A histidine on an exposed strand sits at the center of this site, offering a binder both its backbone and its ring. It belongs to a bacterial cupin type-2 domain-containing protein.

The target sequence: MPDDSANALRGGATPRPLGTPFNLSEVVVGLQRDGNACLFPNAPGPPVRIAGLTVGAPLMTRPAPHAGEMHPDGDELLFVVSGRVAVLLEEPGSHRALELRPGQALVVPRGVWHRVLPKEPSQLVHITPGPGGEHRPLPGAA

The starting minibinder, 66 residues long: MKPLEDMTPEELREYFAEAFAFIRANGYELRGLSDPEDYDFENISDVDIAAAYVQSARYSLAKRNR

Structure prediction before any mutation:
Amino acid sequence: MPDDSANALRGGATPRPLGTPFNLSEVVVGLQRDGNACLFPNAPGPPVRIAGLTVGAPLMTRPAPHAGEMHPDGDELLFVVSGRVAVLLEEPGSHRALELRPGQALVVPRGVWHRVLPKEPSQLVHITPGPGGEHRPLPGAA
Amino acid sequence: MKPLEDMTPEELREYFAEAFAFIRANGYELRGLSDPEDYDFENISDVDIAAAYVQSARYSLAKRNR
Repeated sequence: MPDDSANALRGGATPRPLGTPFNLSEVVVGLQRDGNACLFPNAPGPPVRIAGLTVGAPLMTRPAPHAGEMHPDGDELLFVVSGRVAVLLEEPGSHRALELRPGQALVVPRGVWHRVLPKEPSQLVHITPGPGGEHRPLPGAA
Repeated sequence: MKPLEDMTPEELREYFAEAFAFIRANGYELRGLSDPEDYDFENISDVDIAAAYVQSARYSLAKRNR
């Protein structure tokens, strides 16, 4: 991969200058610990992870292709812009299913395994700590 | 065993009723959306949610019984 240090600090191969509006469904924003923002394209492949927070707002119609995720580096904020989602939380000795509607938010505590599942086409903002993170495979996946 | 996508809504209701009942019978607490009547099994998104819930709970039961 070519070394583009200025663009790397601003988020990889992003063509967008800061100060220009963008759709959060198309871009992942990295909020670095020093206060600088980096913009990454929302592309297929491994999720963007930084020592800081990543912010995205994907449009969801079906669950992501994994059986859950967990963020070891801090708490995650979820916020529903539109639609309706269920969030499954794995607590010691119990499982909890919550429904979030537009305007509602949920803080997922550090280390808690969870799934986000749309009940209808939904847009959900996530503010996700990094650089760590784990997914579990769906049963029967090779 | 018949895949979930090939089941009718009535078959899905029976399947999930049995799945939730089995999980509860093993002393694992399920809170919220844990009754087949909480779902509309004509809706594929509801099938996905119910399946995800059972799947997650079964993972926890398997680890506990290790």

All structures and effects on binding described here are computer predictions, not bench measurements.

That histidine is the target's H95. A short binder strand pairs with the backbone around it, while the binder's second helix lies across the ring and reaches toward target L117 and K119. Each design below changes the binder, starting from the best version so far, the working design.

The first design combines E29R, I44L and D48P. Strand residue E29 pairs with target G93 and H95; in the helix, I44 grazes target R62 and D48 forms a salt bridge with it. The set is computed to be about neutral and is not kept. R29 retains the backbone bond to H95, while both R62 contacts disappear, suggesting that this salt bridge is dispensable.

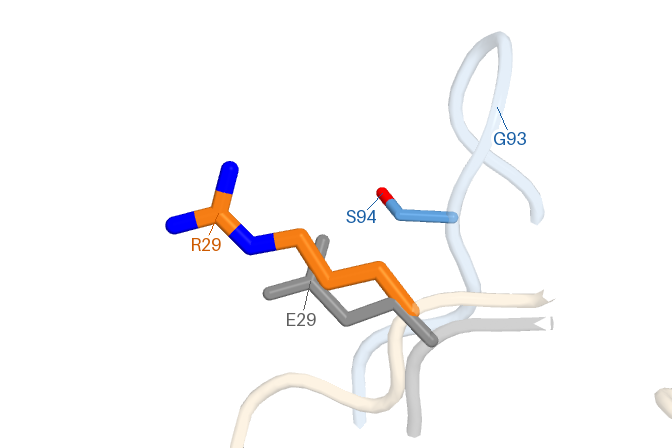
E29R beside target G93 and S94, with the old side chain gray, the new one orange and target residues blue. In every panel, a dashed line is a polar contact in that particular model; the description keeps to bonds found in a majority of the models.

D46P and I49A alter the start of the helix, where D46 bridges to target K119 and I49 rests against target A86, L117 and K119. The pair is computed to be strongly unfavorable, and the binder cannot be placed reliably. Losing the charge, the nonpolar bulk or both could be responsible.

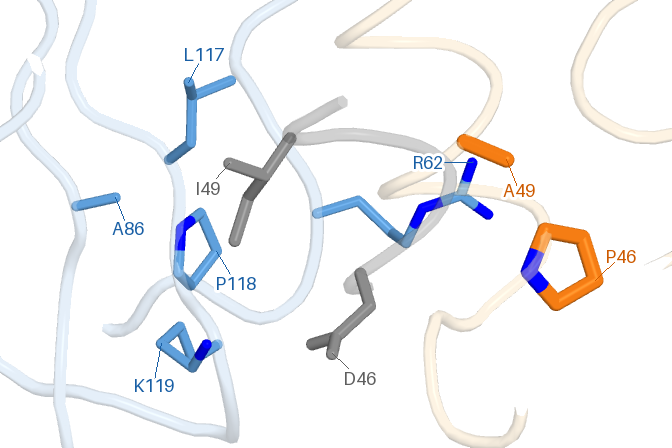
I49A and D46P overlaid on the earlier pose, near target A86, L117 and K119.

Next come I44D and Y59I. I44 skims target R62, while Y59, far along the helix, touches target A67 and P139 and hydrogen-bonds to the P137 backbone. This design is computed to be unfavorable. No dependable complex emerges, so contacts cannot explain why.

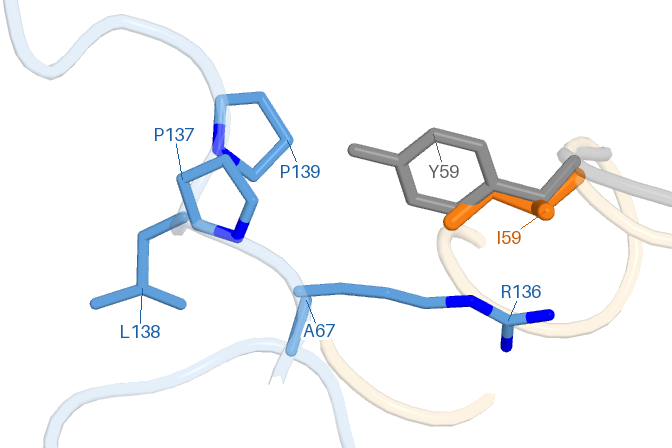
Y59I with target A67, P137 and P139.

Y28F, A52M and A57K arrive together. Loop residue Y28 hydrogen-bonds to target H95; on the helix, A52 meets target R115 and L117, and A57 lies just within reach of H95. The computed effect is very unfavorable, with the binder's position uncertain. Long side chains may crowd the alanine sites, though the missing hydroxyl could also matter.

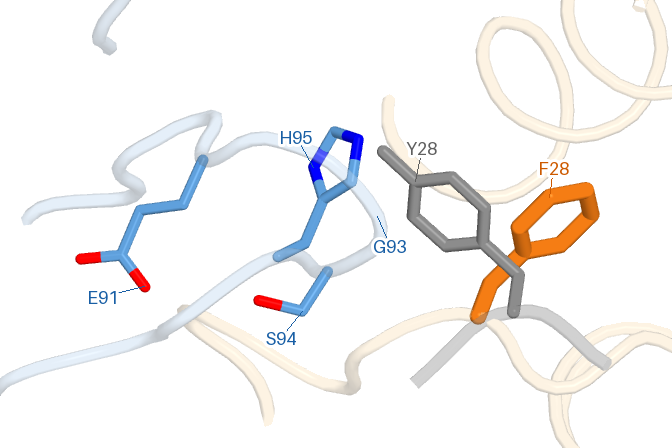
Y28F superimposed on the earlier pose, beside target G93, S94 and H95.

S56A replaces a helix serine that has a backbone hydrogen bond with target H95. The change is computed to be favorable and enters the working design. A56 only brushes H95, but binder A57 now settles against that histidine and binder Y53 against target R96. Binder Y28, Q55 and Y59 lose hydrogen bonds, so closer seating of the helix may outweigh those polar contacts.

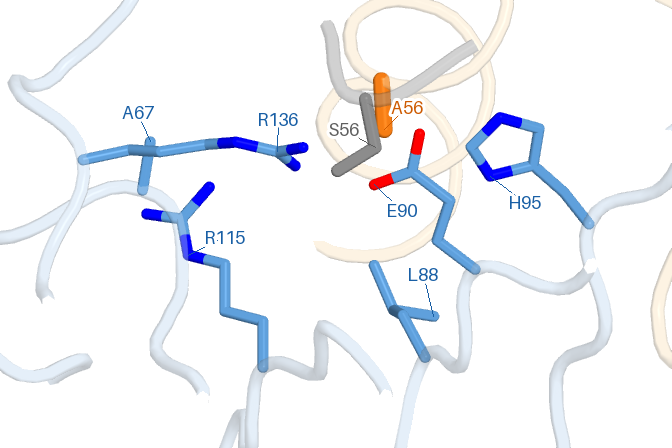
S56A among target L88, E90, H95 and R115.

The next design carries E29S, D46H and A56E, at residues that respectively pair with the target strand, bridge to target K119 and brush target H95. It is computed to be strongly unfavorable and yields no trustworthy placement. A glutamate near target E90 might be repelled, but that is only one suspect.

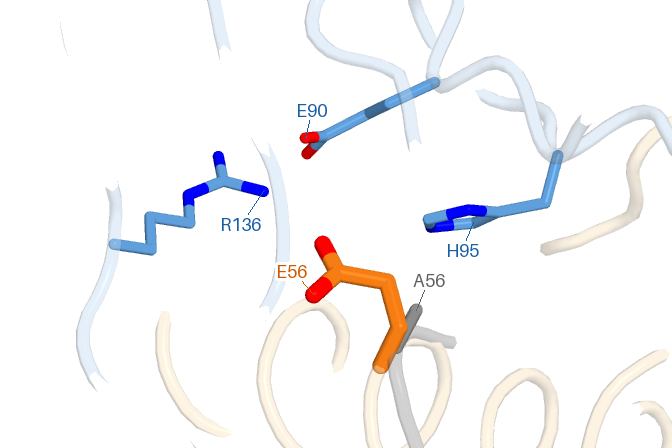
A56E laid onto the earlier pose, with target E90, H95 and R136.

L33G removes a loop side chain that lies against target A97 and L98. On its own, it is computed to be highly unfavorable. G33 hardly reaches A97, the backbone bond to A97 shifts from binder R31 to G32, and binder D46 loses its bridge to target K119. The leucine probably anchors the end of the paired strand.

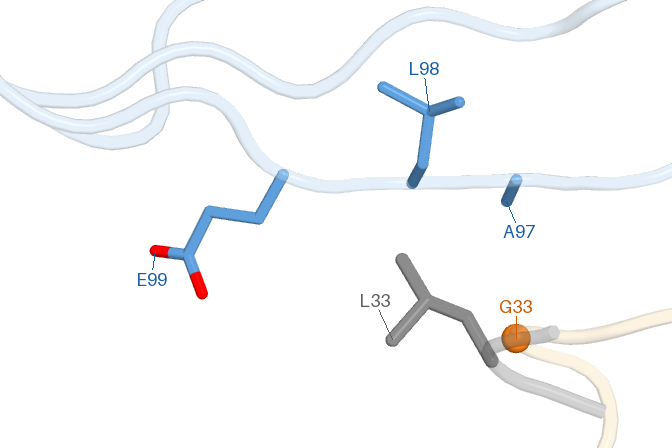
L33G next to target A97, L98 and E99.

E29K reverses a charge beside target S94, and D46E lengthens the acid that meets target K119. Together they are computed to be very unfavorable. With no reliable structure of the complex, the cause stays open.

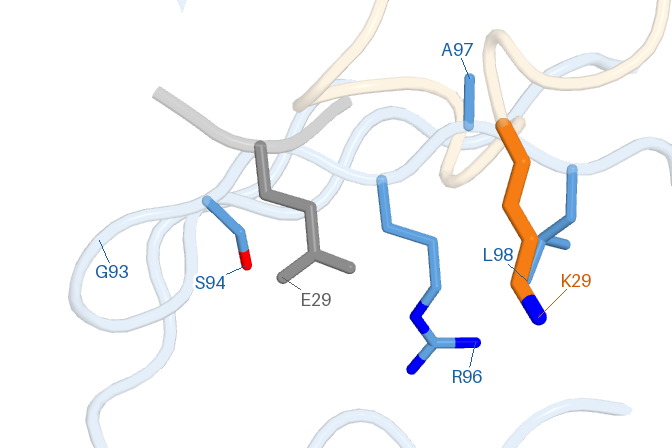
E29K overlaid on the earlier pose, near target G93, S94 and R96.

D35S, Y53F and Y59R follow. Neither loop residue D35 nor, by now, Y59 has a stable target contact, while Y53 covers target L88, H95, R96 and A97 and hydrogen-bonds to the H95 backbone. The trio is computed to be favorable, and all are carried forward. F53 covers the same patch without the hydroxyl, R59 forms a salt bridge with target E90 despite lying against the positive target R136, and S35 stays uninvolved. Binder L33 also gains a backbone bond to A97. The new salt bridge is a plausible contributor, though no change is isolated.

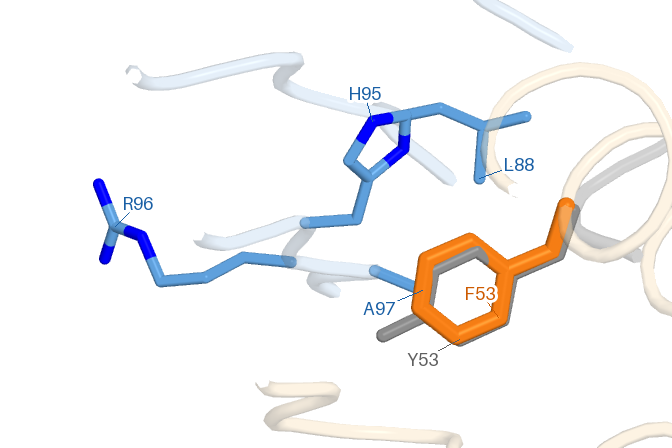
Y53F with target L88, H95, R96 and A97.

R31N changes a strand residue that pairs with the backbone of target H95 and A97 and leans on target R96. The computed result is essentially unchanged, so the working design keeps arginine. N31 preserves those contacts and adds a hydrogen bond to target S94, hinting that backbone does much of the work here.

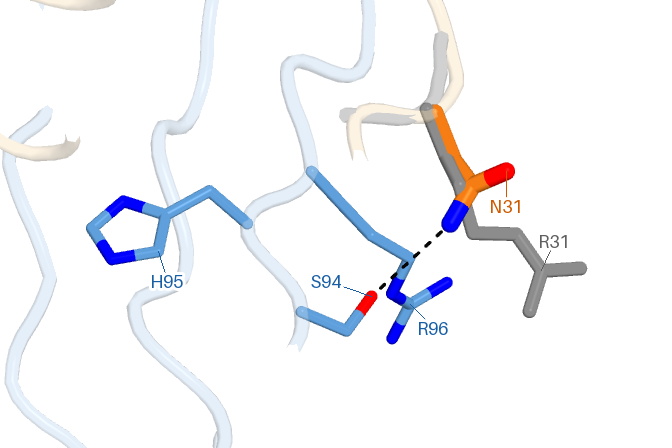
R31N alongside target S94, H95 and R96.

R31W, L33V and D46E involve that same strand position, the leucine on target A97 and the acid facing target K119. The combination is computed to be strongly unfavorable, without a convincing bound arrangement. Both designs containing D46E fare badly, but neither tests it alone.

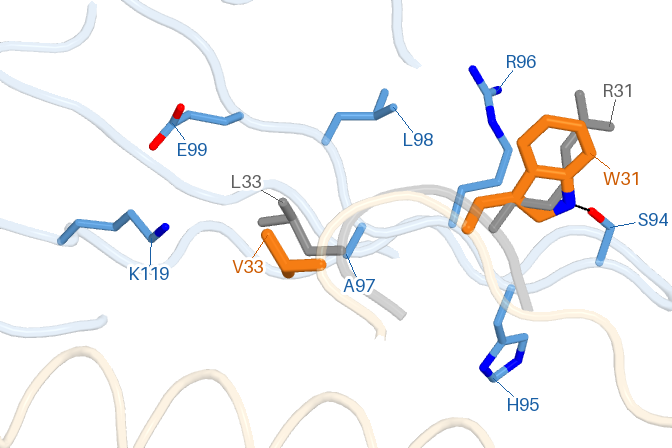
R31W and L33V along target S94 through E99.

A56H puts a ring where the helix alanine now touches target E90. It is computed to be unfavorable. H56 reaches target A67 and hydrogen-bonds to target R115, but binder R59 loses its bridge to E90. Extra bulk here seems to displace a more useful interaction.

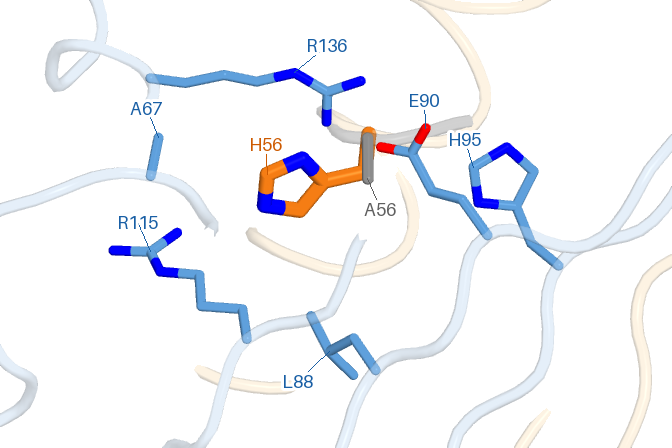
A56H amid target A67, E90, H95 and R115.

I49V trims one carbon from the helix residue resting on target A86, L117 and K119. This change is computed to be favorable and joins the working design. V49 still meets A86 and L117, binder S45 gains a hydrogen bond to the K119 backbone, and binder L33 regains target L98. A slightly smaller branched side chain may let its neighbors sit better.

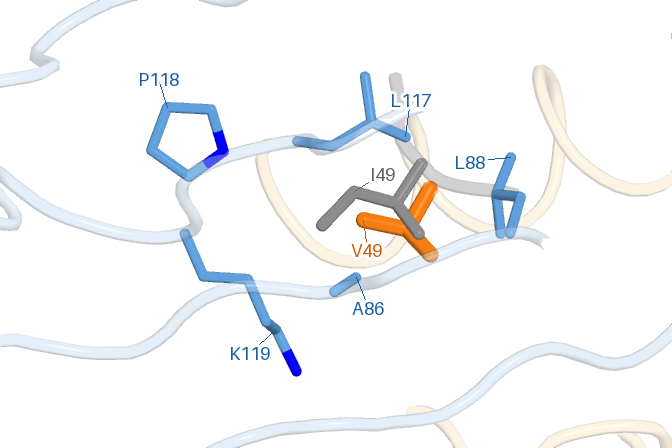
I49V facing target A86, L117 and K119.

E29N, R31T and S60W surround target H95. E29 and R31 pair with its strand, R31 currently bridges to target E91, and helix residue S60 hydrogen-bonds to the histidine. The outcome is computed to be unfavorable. Pairing with H95 survives, but N29 lacks the backbone bond to target G93, T31 lacks the salt bridge, and W60 touches H95 without a hydrogen bond. Binder F53 also loses H95, perhaps pushed away by the tryptophan.

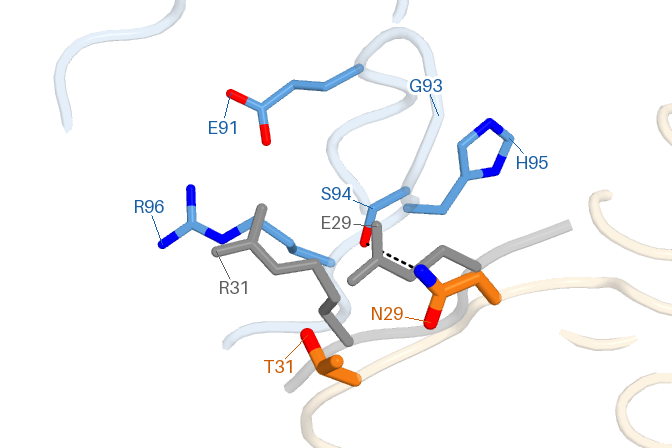
R31T and E29N opposite target E91, G93, S94 and H95.

Y28M and Y39L replace two loop tyrosines, the first lying along target G93, S94 and H95, the second grazing target A97. The pair is computed to be strongly unfavorable. M28 loses S94, and L39 has no lasting target contact. Such small differences do not explain so large an effect; the tyrosines might support the binder's own fold.

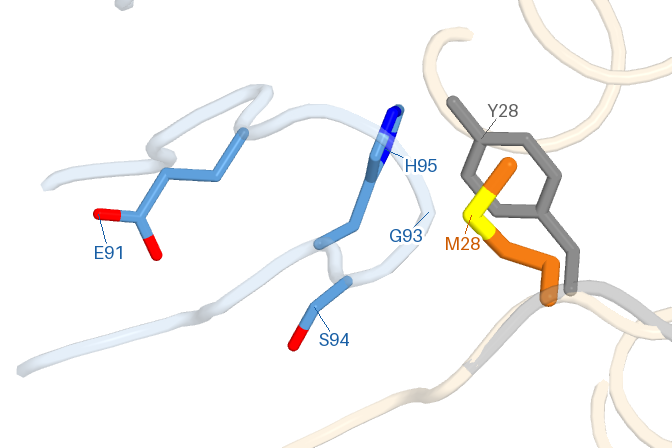
Y28M near target G93, S94 and H95.

F53M swaps the ring covering target L88, H95, R96 and A97 for a flexible chain. The computed effect is very unfavorable. M53 no longer reaches L88, and binder L33 slips off target L98. Since tyrosine and phenylalanine both span this patch, a broad, flat side chain is probably what suits it.

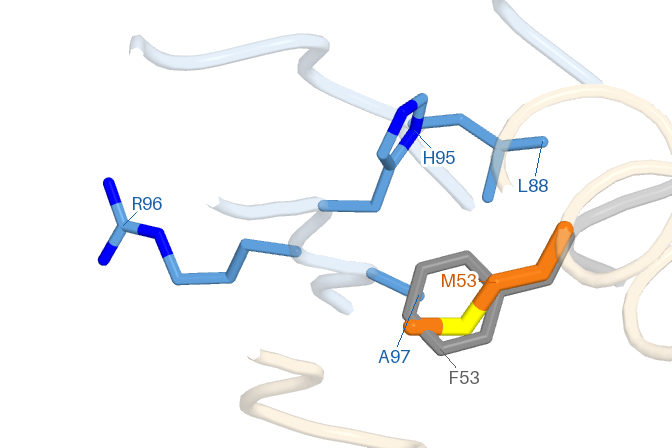
F53M against target L88, H95, R96 and A97.

R31A and L33I change the arginine bridging to target E91 and the leucine lying on target A97 and L98. This design is computed to be unfavorable. Backbone pairing holds, but the salt bridge and L98 contact go, as does the bond from binder S45 to target K119. Either change could account for the decline.

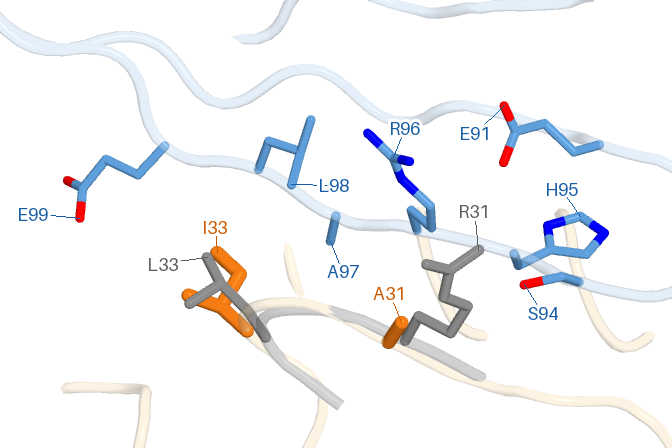
R31A and L33I with target E91, R96, A97 and L98.

Y28I and S45G act at opposite ends of the interface, where Y28 lies along target G93, S94 and H95 and S45 bonds to the backbone of target K119. The pair is computed to be favorable and is kept. Both new residues make only glancing contact, but binder E29 gains a hydrogen bond to S94, and binder D46 gains a salt bridge with target R84 and nestles against K119. These gains may outweigh lost contacts with target L98 and L117, though neither change can be credited separately.

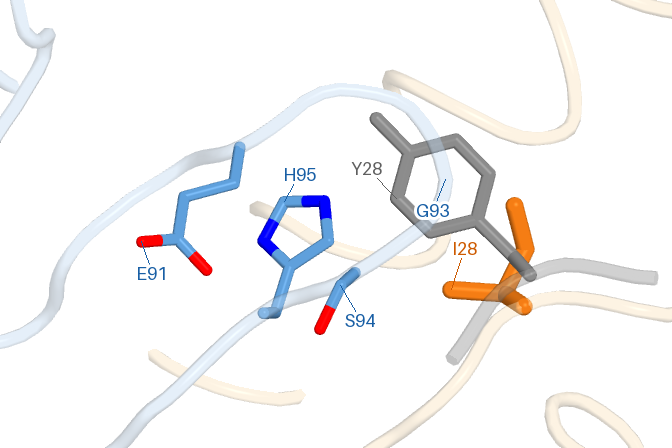
Y28I beside target E91, G93, S94 and H95.

That design is the best overall, carrying Y28I, D35S, S45G, I49V, Y53F, S56A and Y59R. It is computed to be far more favorable than the start, with a confidently predicted interface.

Its sequence: MKPLEDMTPEELREYFAEAFAFIRANGIELRGLSSPEDYDFENIGDVDVAAAFVQAARRSLAKRNR

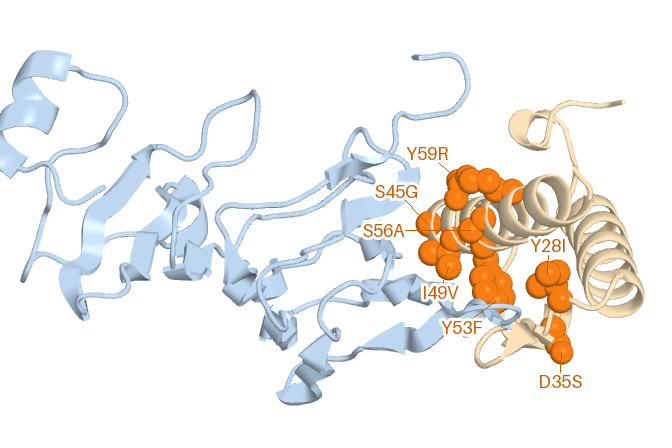
The final complex, with the target pale blue, the binder pale orange and side chains that differ from the start as orange spheres.

For this target, the predictions favor a binder whose positions 29, 31 and 33 pair backbone to backbone with target G93, H95 and A97. Position 31 accepts asparagine as well as arginine, while 33 does best with leucine. On the binder's helix, they favor an aromatic ring at 53 over target L88 and H95, valine at 49 against target A86, and alanine at 56. Small residues stay at 52, 57 and 60, though larger ones are tried only alongside other changes.

Charges flank this core in the best model, with binder D46 between target R84 and K119 and binder R59 against target E90; their support also comes from combined changes. The clearest things to avoid, for predicted binding, are stripping the side chain from 33, giving up the ring at 53 and adding bulk at 56.